# A helical minibinder against a response regulatory domain

An aspartate, flanked by other acidic residues, marks one edge of the binding site on this response regulatory domain-containing protein. Beside it lies a largely hydrophobic surface of helices and strands.

Target sequence: MDHVDHVMIVDDDREIRALAGNFLKKNGLAVTLAADGRQMRSLLESLSVDLIVLDIMMPGDDGLVLCRELRSGKPRRIPLLLLTARSDDMDRVIGLEMGADDYLVKPFSVIELLARLQALVRREPAGTTRLS

Starting binder: DDDDDDEVVREFAQALLAYVRRRIAAVRRRGGDGDDVDDEIRRIITKAVSMFRAFLRIWRRAQ

Predicted complex (target, then binder):
């Protein structure tokens, strides 16, 4: 992935789209938001972006169809980061979130929980520290 | 450096957790078939985690 200055986020959820976009803007990136494939295509006619975050779980426009369209763009292909629901560890995470812990009480625990969720999805070098 | 990165990650994680809590509460208030409610909750958490991971990948490259 080359230098990234401008990110497009394609996701049908207005709230998560805005949350991620505002956060990226706060940290120095330009951000363009699209709610669906129609908006994505329209915006790409007039804008140049360095990276597209695409939610393949969107209803209506098949995210995989949009992915194939973007990858077939000639002569330019825009790098893609796909949001996907596929992870075998998600069922364990959902069980923990739904029944095990009180999320409101410990802001430190929120960061550690999300870091541990990330560790479950990928191998972590240090993963067993219980402090905080 | 490290403190700034930690704060940025923490703020985003807290915002995502707040989003998840609001969405789950709304799904439960609406009610419906128990299996459908569980599926929607699973979808909400999965999307939030996936977005968090995408953010971390973007953030690491922007550093």
């Amino acid at each position: 992935m080359d230098h990234v200055d401008h990110v497009m986020i394609v996701d049908d959820d207005r709230e998560i789209r805005a949350l991620a976009g505002n956060f990226l803007k706060k940290n120095g990136l330009a951000v363009t938001l699209a709610a669906d494939g129609r908006q994505m295509r329209s915006l790409l006619e007039s804008l140049s972006v360095d990276l597209i975050v695409l939610d393949i779980m969107m209803p209506g426009d098949d995210g995989l169809v949009l992915c194939r369209e973007l990858r077939s763009g000639k002569p330019r292909r825009i790098p893609l980061l796909l949001l996907t629901a596929r992870s075998d560890d998600m069922d364990r995470v959902i069980g923990l979130e739904m029944g095990a812990d009180d999320y409101l009480v410990k802001p430190f625990s929120v960061i550690e929980l999300l870091a541990r969720l990330q560790a479950l999805v990928r191998r972590e070098p240090a993963g067993t520290t219980r402090l905080s | 450096d490290d403190d700034d990165d930690d704060e940025v990650v923490r703020e985003f994680a807290q915002a995502l957790l707040a989003y998840v809590r609001r969405r789950i509460a709304a799904v439960r208030r609406r009610g419906g078939d128990g299996d459908d409610v569980d599926d929607e909750i699973r979808r909400i958490i999965t999307k939030a985690v996936s977005m968090f991971r995408a953010f971390l990948r973007i953030w690491r490259r922007a550093q």

All structures and outcomes here are computed rather than measured, and real binding may differ. Each candidate applies its swaps to the running best, initially the two-helix starting binder.

## The central helical face

In this binder, A48L is predicted to reduce binding sharply. The alanine on helix 2 only grazes target I16, and with leucine the binder has no reliable placement, perhaps for lack of room. The starting design stays.

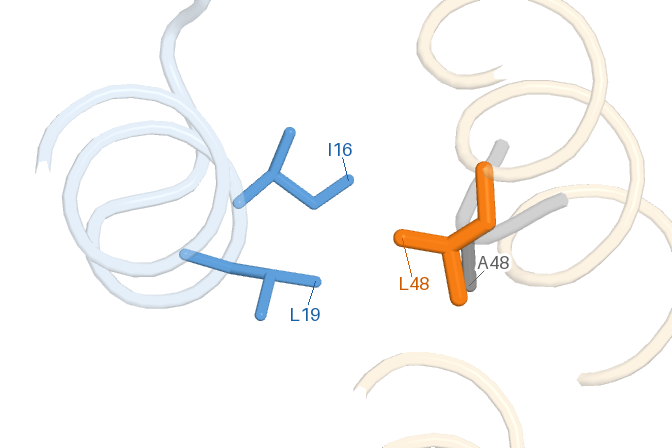
A48L near target I16 and L19, with the old side chain gray, the new one orange and target residues blue. Here and below, any dashes link polar atoms that lie close in one sampled model; the text counts only contacts that most of the models share.

If we introduce L17V and F52Y, we expect tighter binding. Neither original residue has a steady target contact. The binder shifts, and V17 on helix 1 meets target L117. Y52 on helix 2 lies against target F108, V110 and L113 and hydrogen bonds to the F108 backbone, while binder D6, V9 and R10 reach target P107. The added hydroxyl may anchor this arrangement, though the swaps are not tested apart. Both enter the running best.

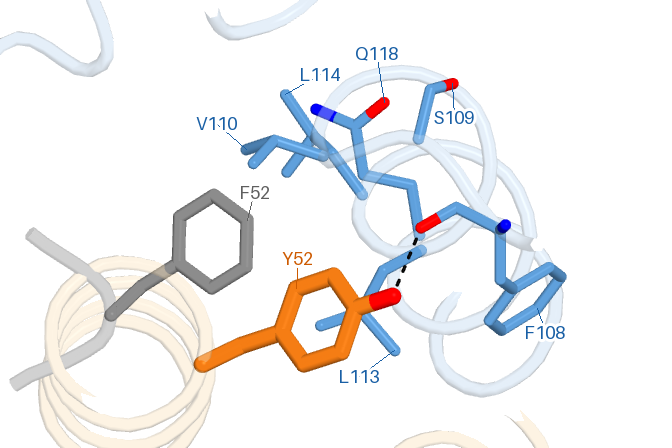
F52Y beside target F108, V110 and L113.

## The flanks and the acidic cluster

In our computational screen, D6E with F55H is predicted to weaken binding greatly. Binder D6 had touched target P107, and F55 had rested on target F23 and L24. No convincing complex forms, plausibly because polar histidine suits that oily patch poorly. Neither swap is kept.

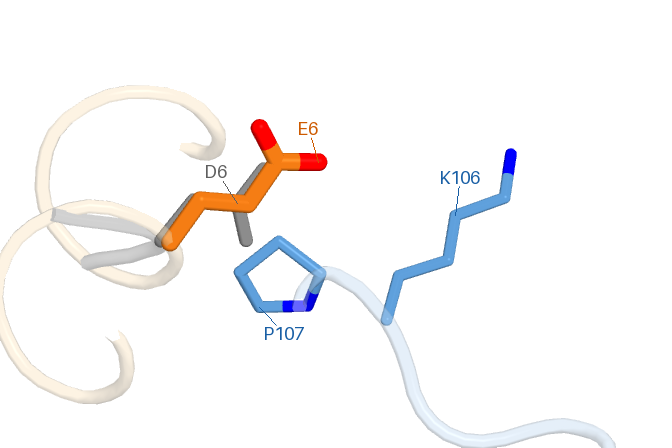
D6E overlaid on the earlier pose, near target K106 and P107.

Once I24D and R28L are introduced, the modelled interaction weakens drastically. Late in helix 1, I24 had contacted target L120, and R28 had hydrogen bonded to the backbone of target V121. Putting a charge beside leucine and removing a hydrogen bond donor could each explain why the binder no longer settles. Both are dropped.

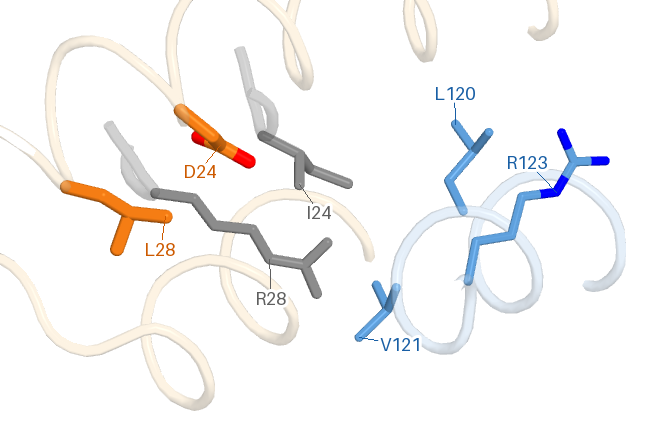
I24D and R28L overlaid on the earlier pose, with target L120, V121 and R123.

With R10V and V49K installed, the design is predicted to be a far inferior binder. Binder R10 had touched target P107, while V49 had skimmed target V110, L113, L114 and L117. Placement becomes uncertain, possibly because lysine is costly to bury among those hydrophobic residues. The running best stands.

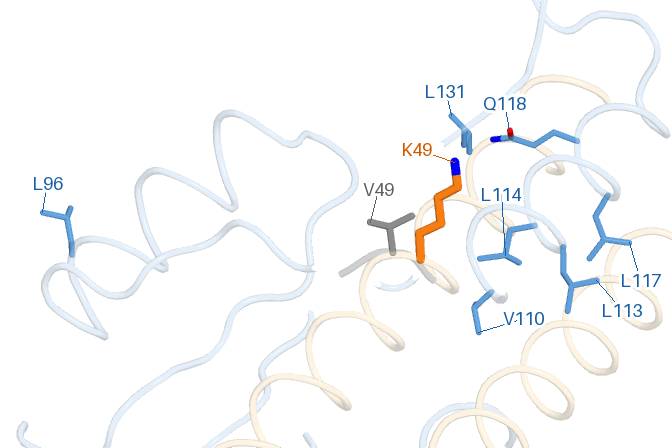
V49K facing target V110, L113, L114 and L117.

The short version for I45L with K47L: much worse predicted binding, so neither is kept. Binder I45 had leaned on target L117. K47 had lain along target I16 and formed salt bridges with the acidic cluster of D11, D12 and D55. Leucine cannot pair with those charges, which may be why no clear binding position remains, although I45L could contribute.

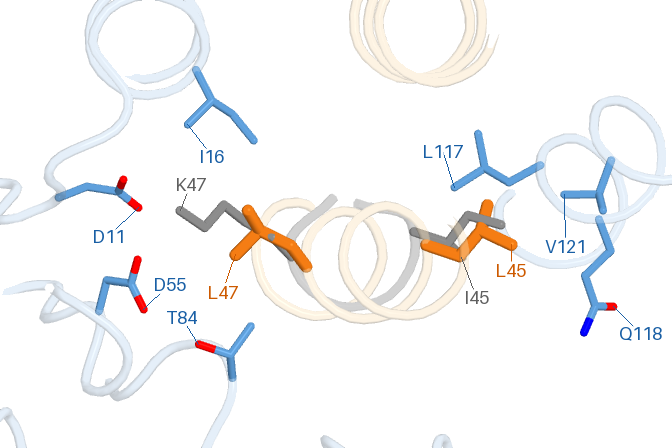
K47L and I45L overlaid on the earlier pose, with target D11, I16, D55 and L117.

## Helix 1 and the tip of helix 2

In this binder, Q14D with W59L boosts predicted binding. Q14 had no consistent partner, whereas D14 forms a salt bridge with target R116. L59 touches target N27, as tryptophan did. Binder V49 and R61 gain contacts with target L114 and V4, respectively, while binder L16, I24 and R53 lose theirs with target L19, L120 and D102. The new charge pair is a plausible cause, though not isolated. Both swaps carry forward.

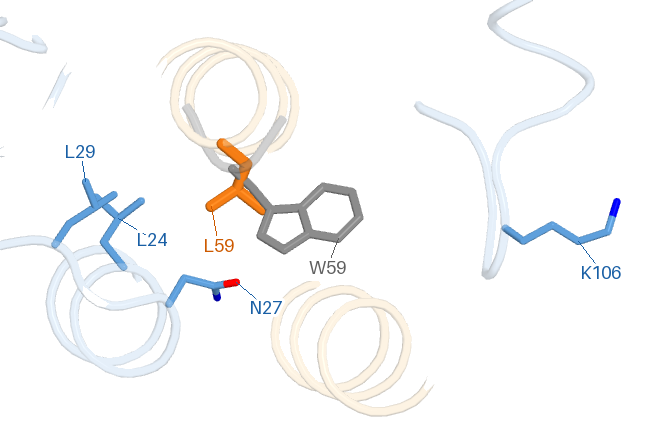
W59L near target L24, N27 and L29.

If we introduce D14Q and I58M, we expect far looser binding, with no dependable pose. The reversion removes the charge paired with target R116, and methionine replaces a branched side chain nestled among target V7, L24, L51 and L81. Earlier designs docked with Q14, so suspicion falls more on the flexible methionine. Both are discarded.

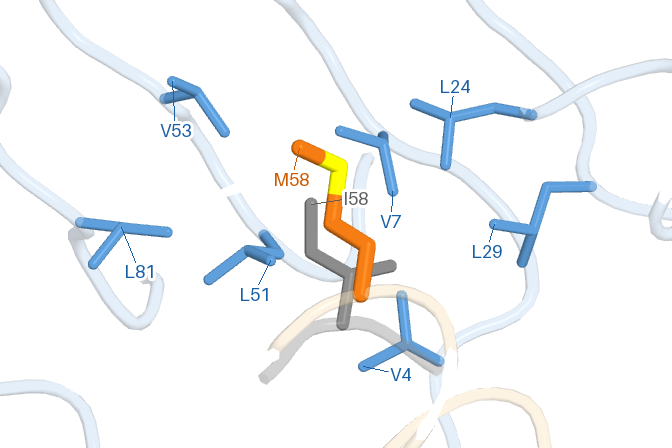
I58M among target V7, L24, L51 and L81.

In our screen, Y19K with R61W is predicted to weaken binding severely. Binder Y19 had hydrogen bonded to target D13 and covered it along with E15, I16 and L19. R61 had met target V4, partly through a backbone hydrogen bond. Losing the ring at 19 or adding bulk at 61 could account for the unresolved placement. Neither swap stays.

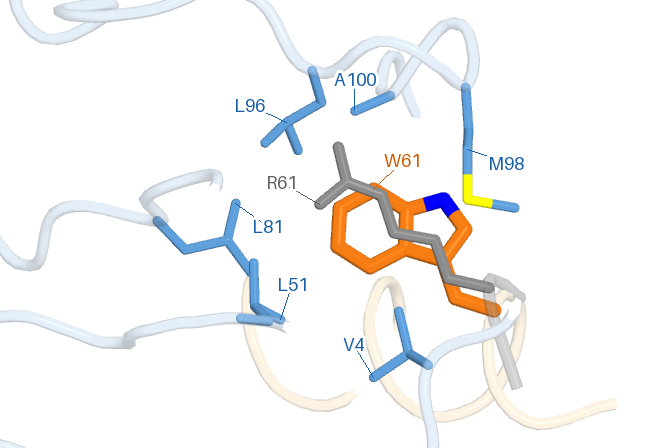
R61W near target V4, L81 and L96.

Once F12K and A62M are introduced, the computed interaction weakens greatly, leaving no trustworthy pose. Binder F12 had sat against target L19, A20 and F23, and A62 against target L29. A charge on the hydrophobic patch beneath F12 seems the likelier problem. The running best is unchanged.

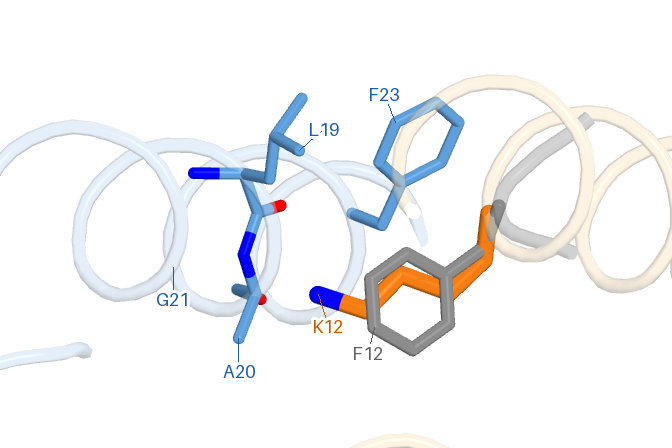
F12K overlaid on the earlier pose, with target L19, A20 and F23.

With R22M and A62L installed, the design is expected to be an inferior binder. L62 keeps target L29 and adds V4, but M22 only brushes target E15, where arginine made a salt bridge. Binder R61 also loses its backbone bond to target V4. These polar losses may outweigh the added packing, and the pair is set aside.

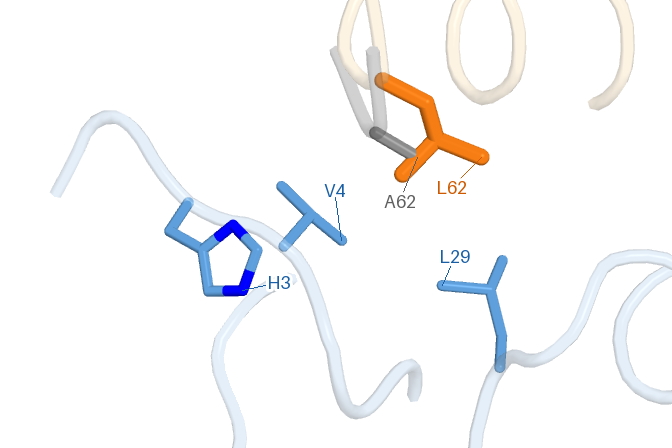
A62L beside target H3, V4 and L29.

The short version for A62F: better predicted binding. Where alanine reached only target L29, the ring also contacts D5, V7, D50 and L51. Filling this recess appears to more than repay binder R61's lost contacts with target V4. This lone swap earns the credit and joins the running best.

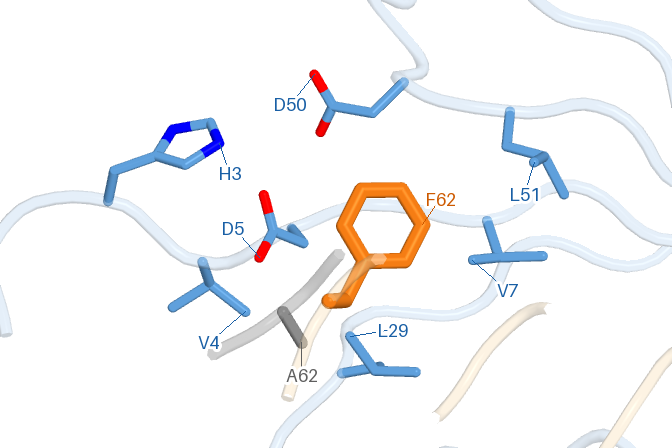
A62F with target D5, V7, L29, D50 and L51.

## Along the target's last helix and neighboring strands

In this binder, Y52R is predicted to reduce binding steeply. Tyrosine's contacts with target F108, V110 and L113 vanish, and arginine lies against target L120 instead. The binder shifts, breaking the salt bridge from its D14 to target R116. A flexible cation seems a poor substitute for a ring on this hydrophobic surface, so Y52 stays.

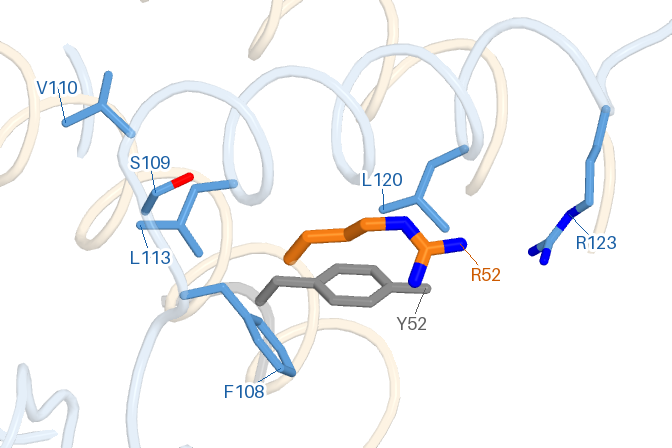
Y52R with target F108, V110, L113 and L120.

If we introduce T46S and R53T, we expect roughly steady binding. Binder T46 had only skirted target T84 and R86, while S46 hydrogen bonds to the backbone of target A85 and R86. Position 53 trades target V110 for M98, and binder Y52 moves its hydrogen bond from target F108 to S109. Gains and losses seem to cancel, and neither swap is adopted.

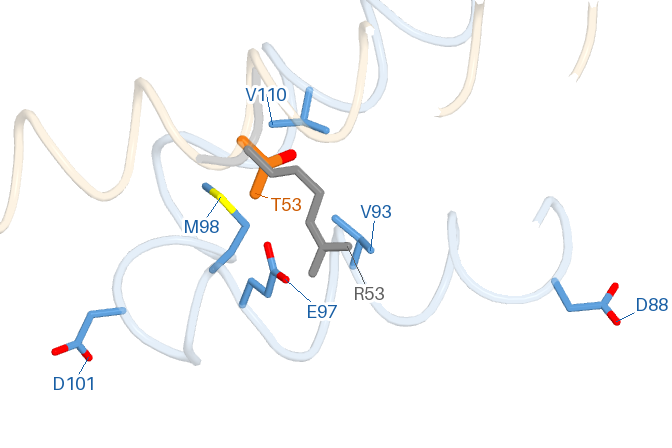
R53T near target M98 and V110.

In our screen, E11L with A48M is predicted to weaken binding heavily, and no credible pose emerges. Binder E11 had touched target F23 and paired with K26, while A48 had sat lightly against target I16, L113 and L117. The result echoes A48L, suggesting crowding, though the lost salt bridge may matter too. Both are rejected.

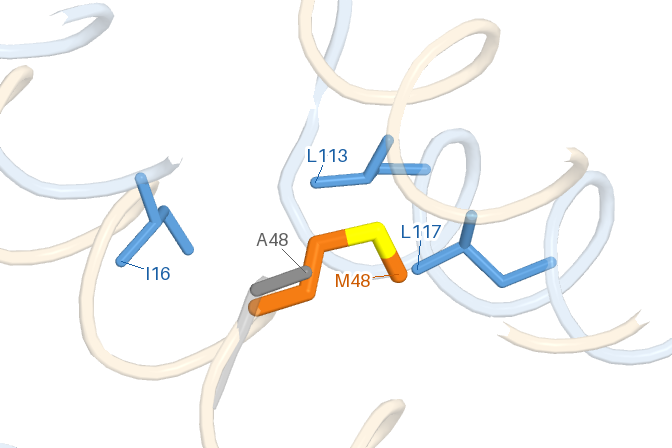
A48M overlaid on the earlier pose, with target I16, L113 and L117.

Once R42E and V49T are introduced, the modelled interaction persists about unaltered. Position 42 has no lasting target contact with either charge. T49 loosens valine's contact with target L114, but its similar shape may make it tolerable. Elsewhere, binder D6 gains a salt bridge with target K106, and Y52 switches from target F108 to S109. The running best stays.

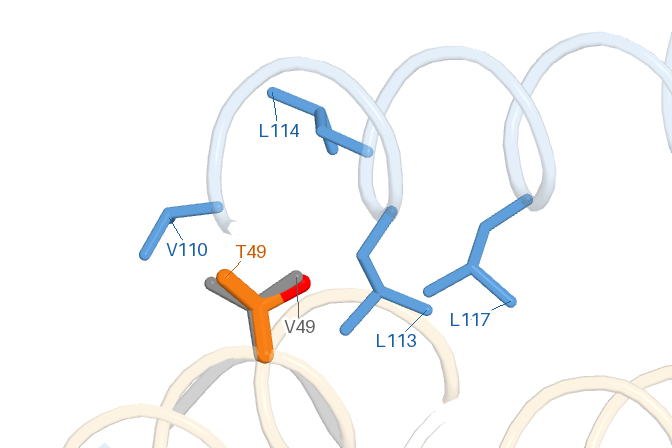
V49T facing target V110, L113, L114 and L117.

With A13L and A54M installed, the design is predicted to be an inferior binder and is not kept. Position 13 leaves target F108 for E112, L113 and R116, and position 54 adds target L83 to L81. Binder V17, however, loses target L117. The extra bulk may disturb the fit, but the contacts do not clearly explain the result.

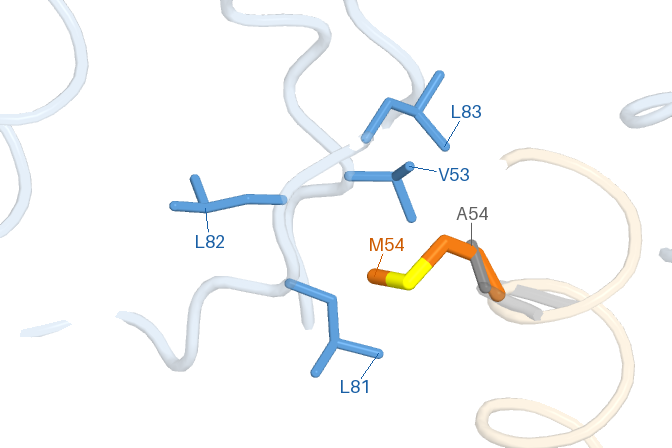
A54M beside target V53, L81 and L83.

## The whole interface

The overall best carries Q14D, L17V, F52Y, W59L and A62F. It is predicted to bind far better than the start, with a confidently modelled interface.

Final binder: DDDDDDEVVREFADALVAYVRRRIAAVRRRGGDGDDVDDEIRRIITKAVSMYRAFLRILRRFQ

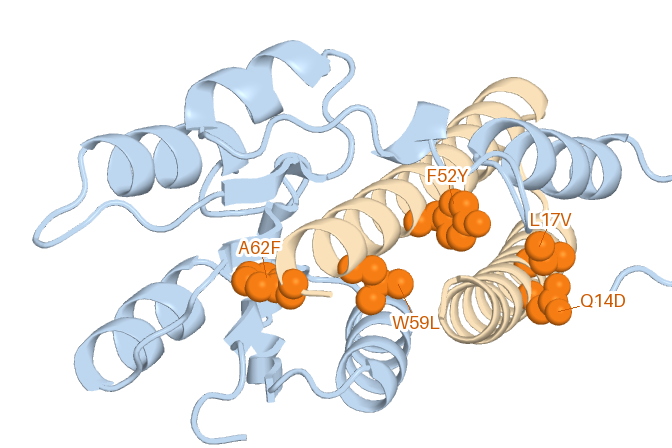
The final complex, with the target pale blue, the binder pale orange and side chains that differ from the start as orange spheres.

The predictions favor a hydrophobic binder face, with F12, M51, F55 and I58 covering the target's first helix and adjacent strands. They favor tyrosine at 52, against target F108, V110 and L113, and phenylalanine at 62, in the recess around target V7, L29 and L51. Single swaps support both rings, as well as a small residue at 48.

Paired swaps suggest, less firmly, keeping complementary polar groups around that face: K47 for target D11 and D55, D14 for target R116, E11 for target K26, and Y19 for target D13. Compact, uncharged side chains appear to suit binder positions 13, 17, 49 and 54. The predictions disfavor bulk at 48, positive charge at 12, 49 or 52, and giving up salt bridges for extra hydrophobic surface.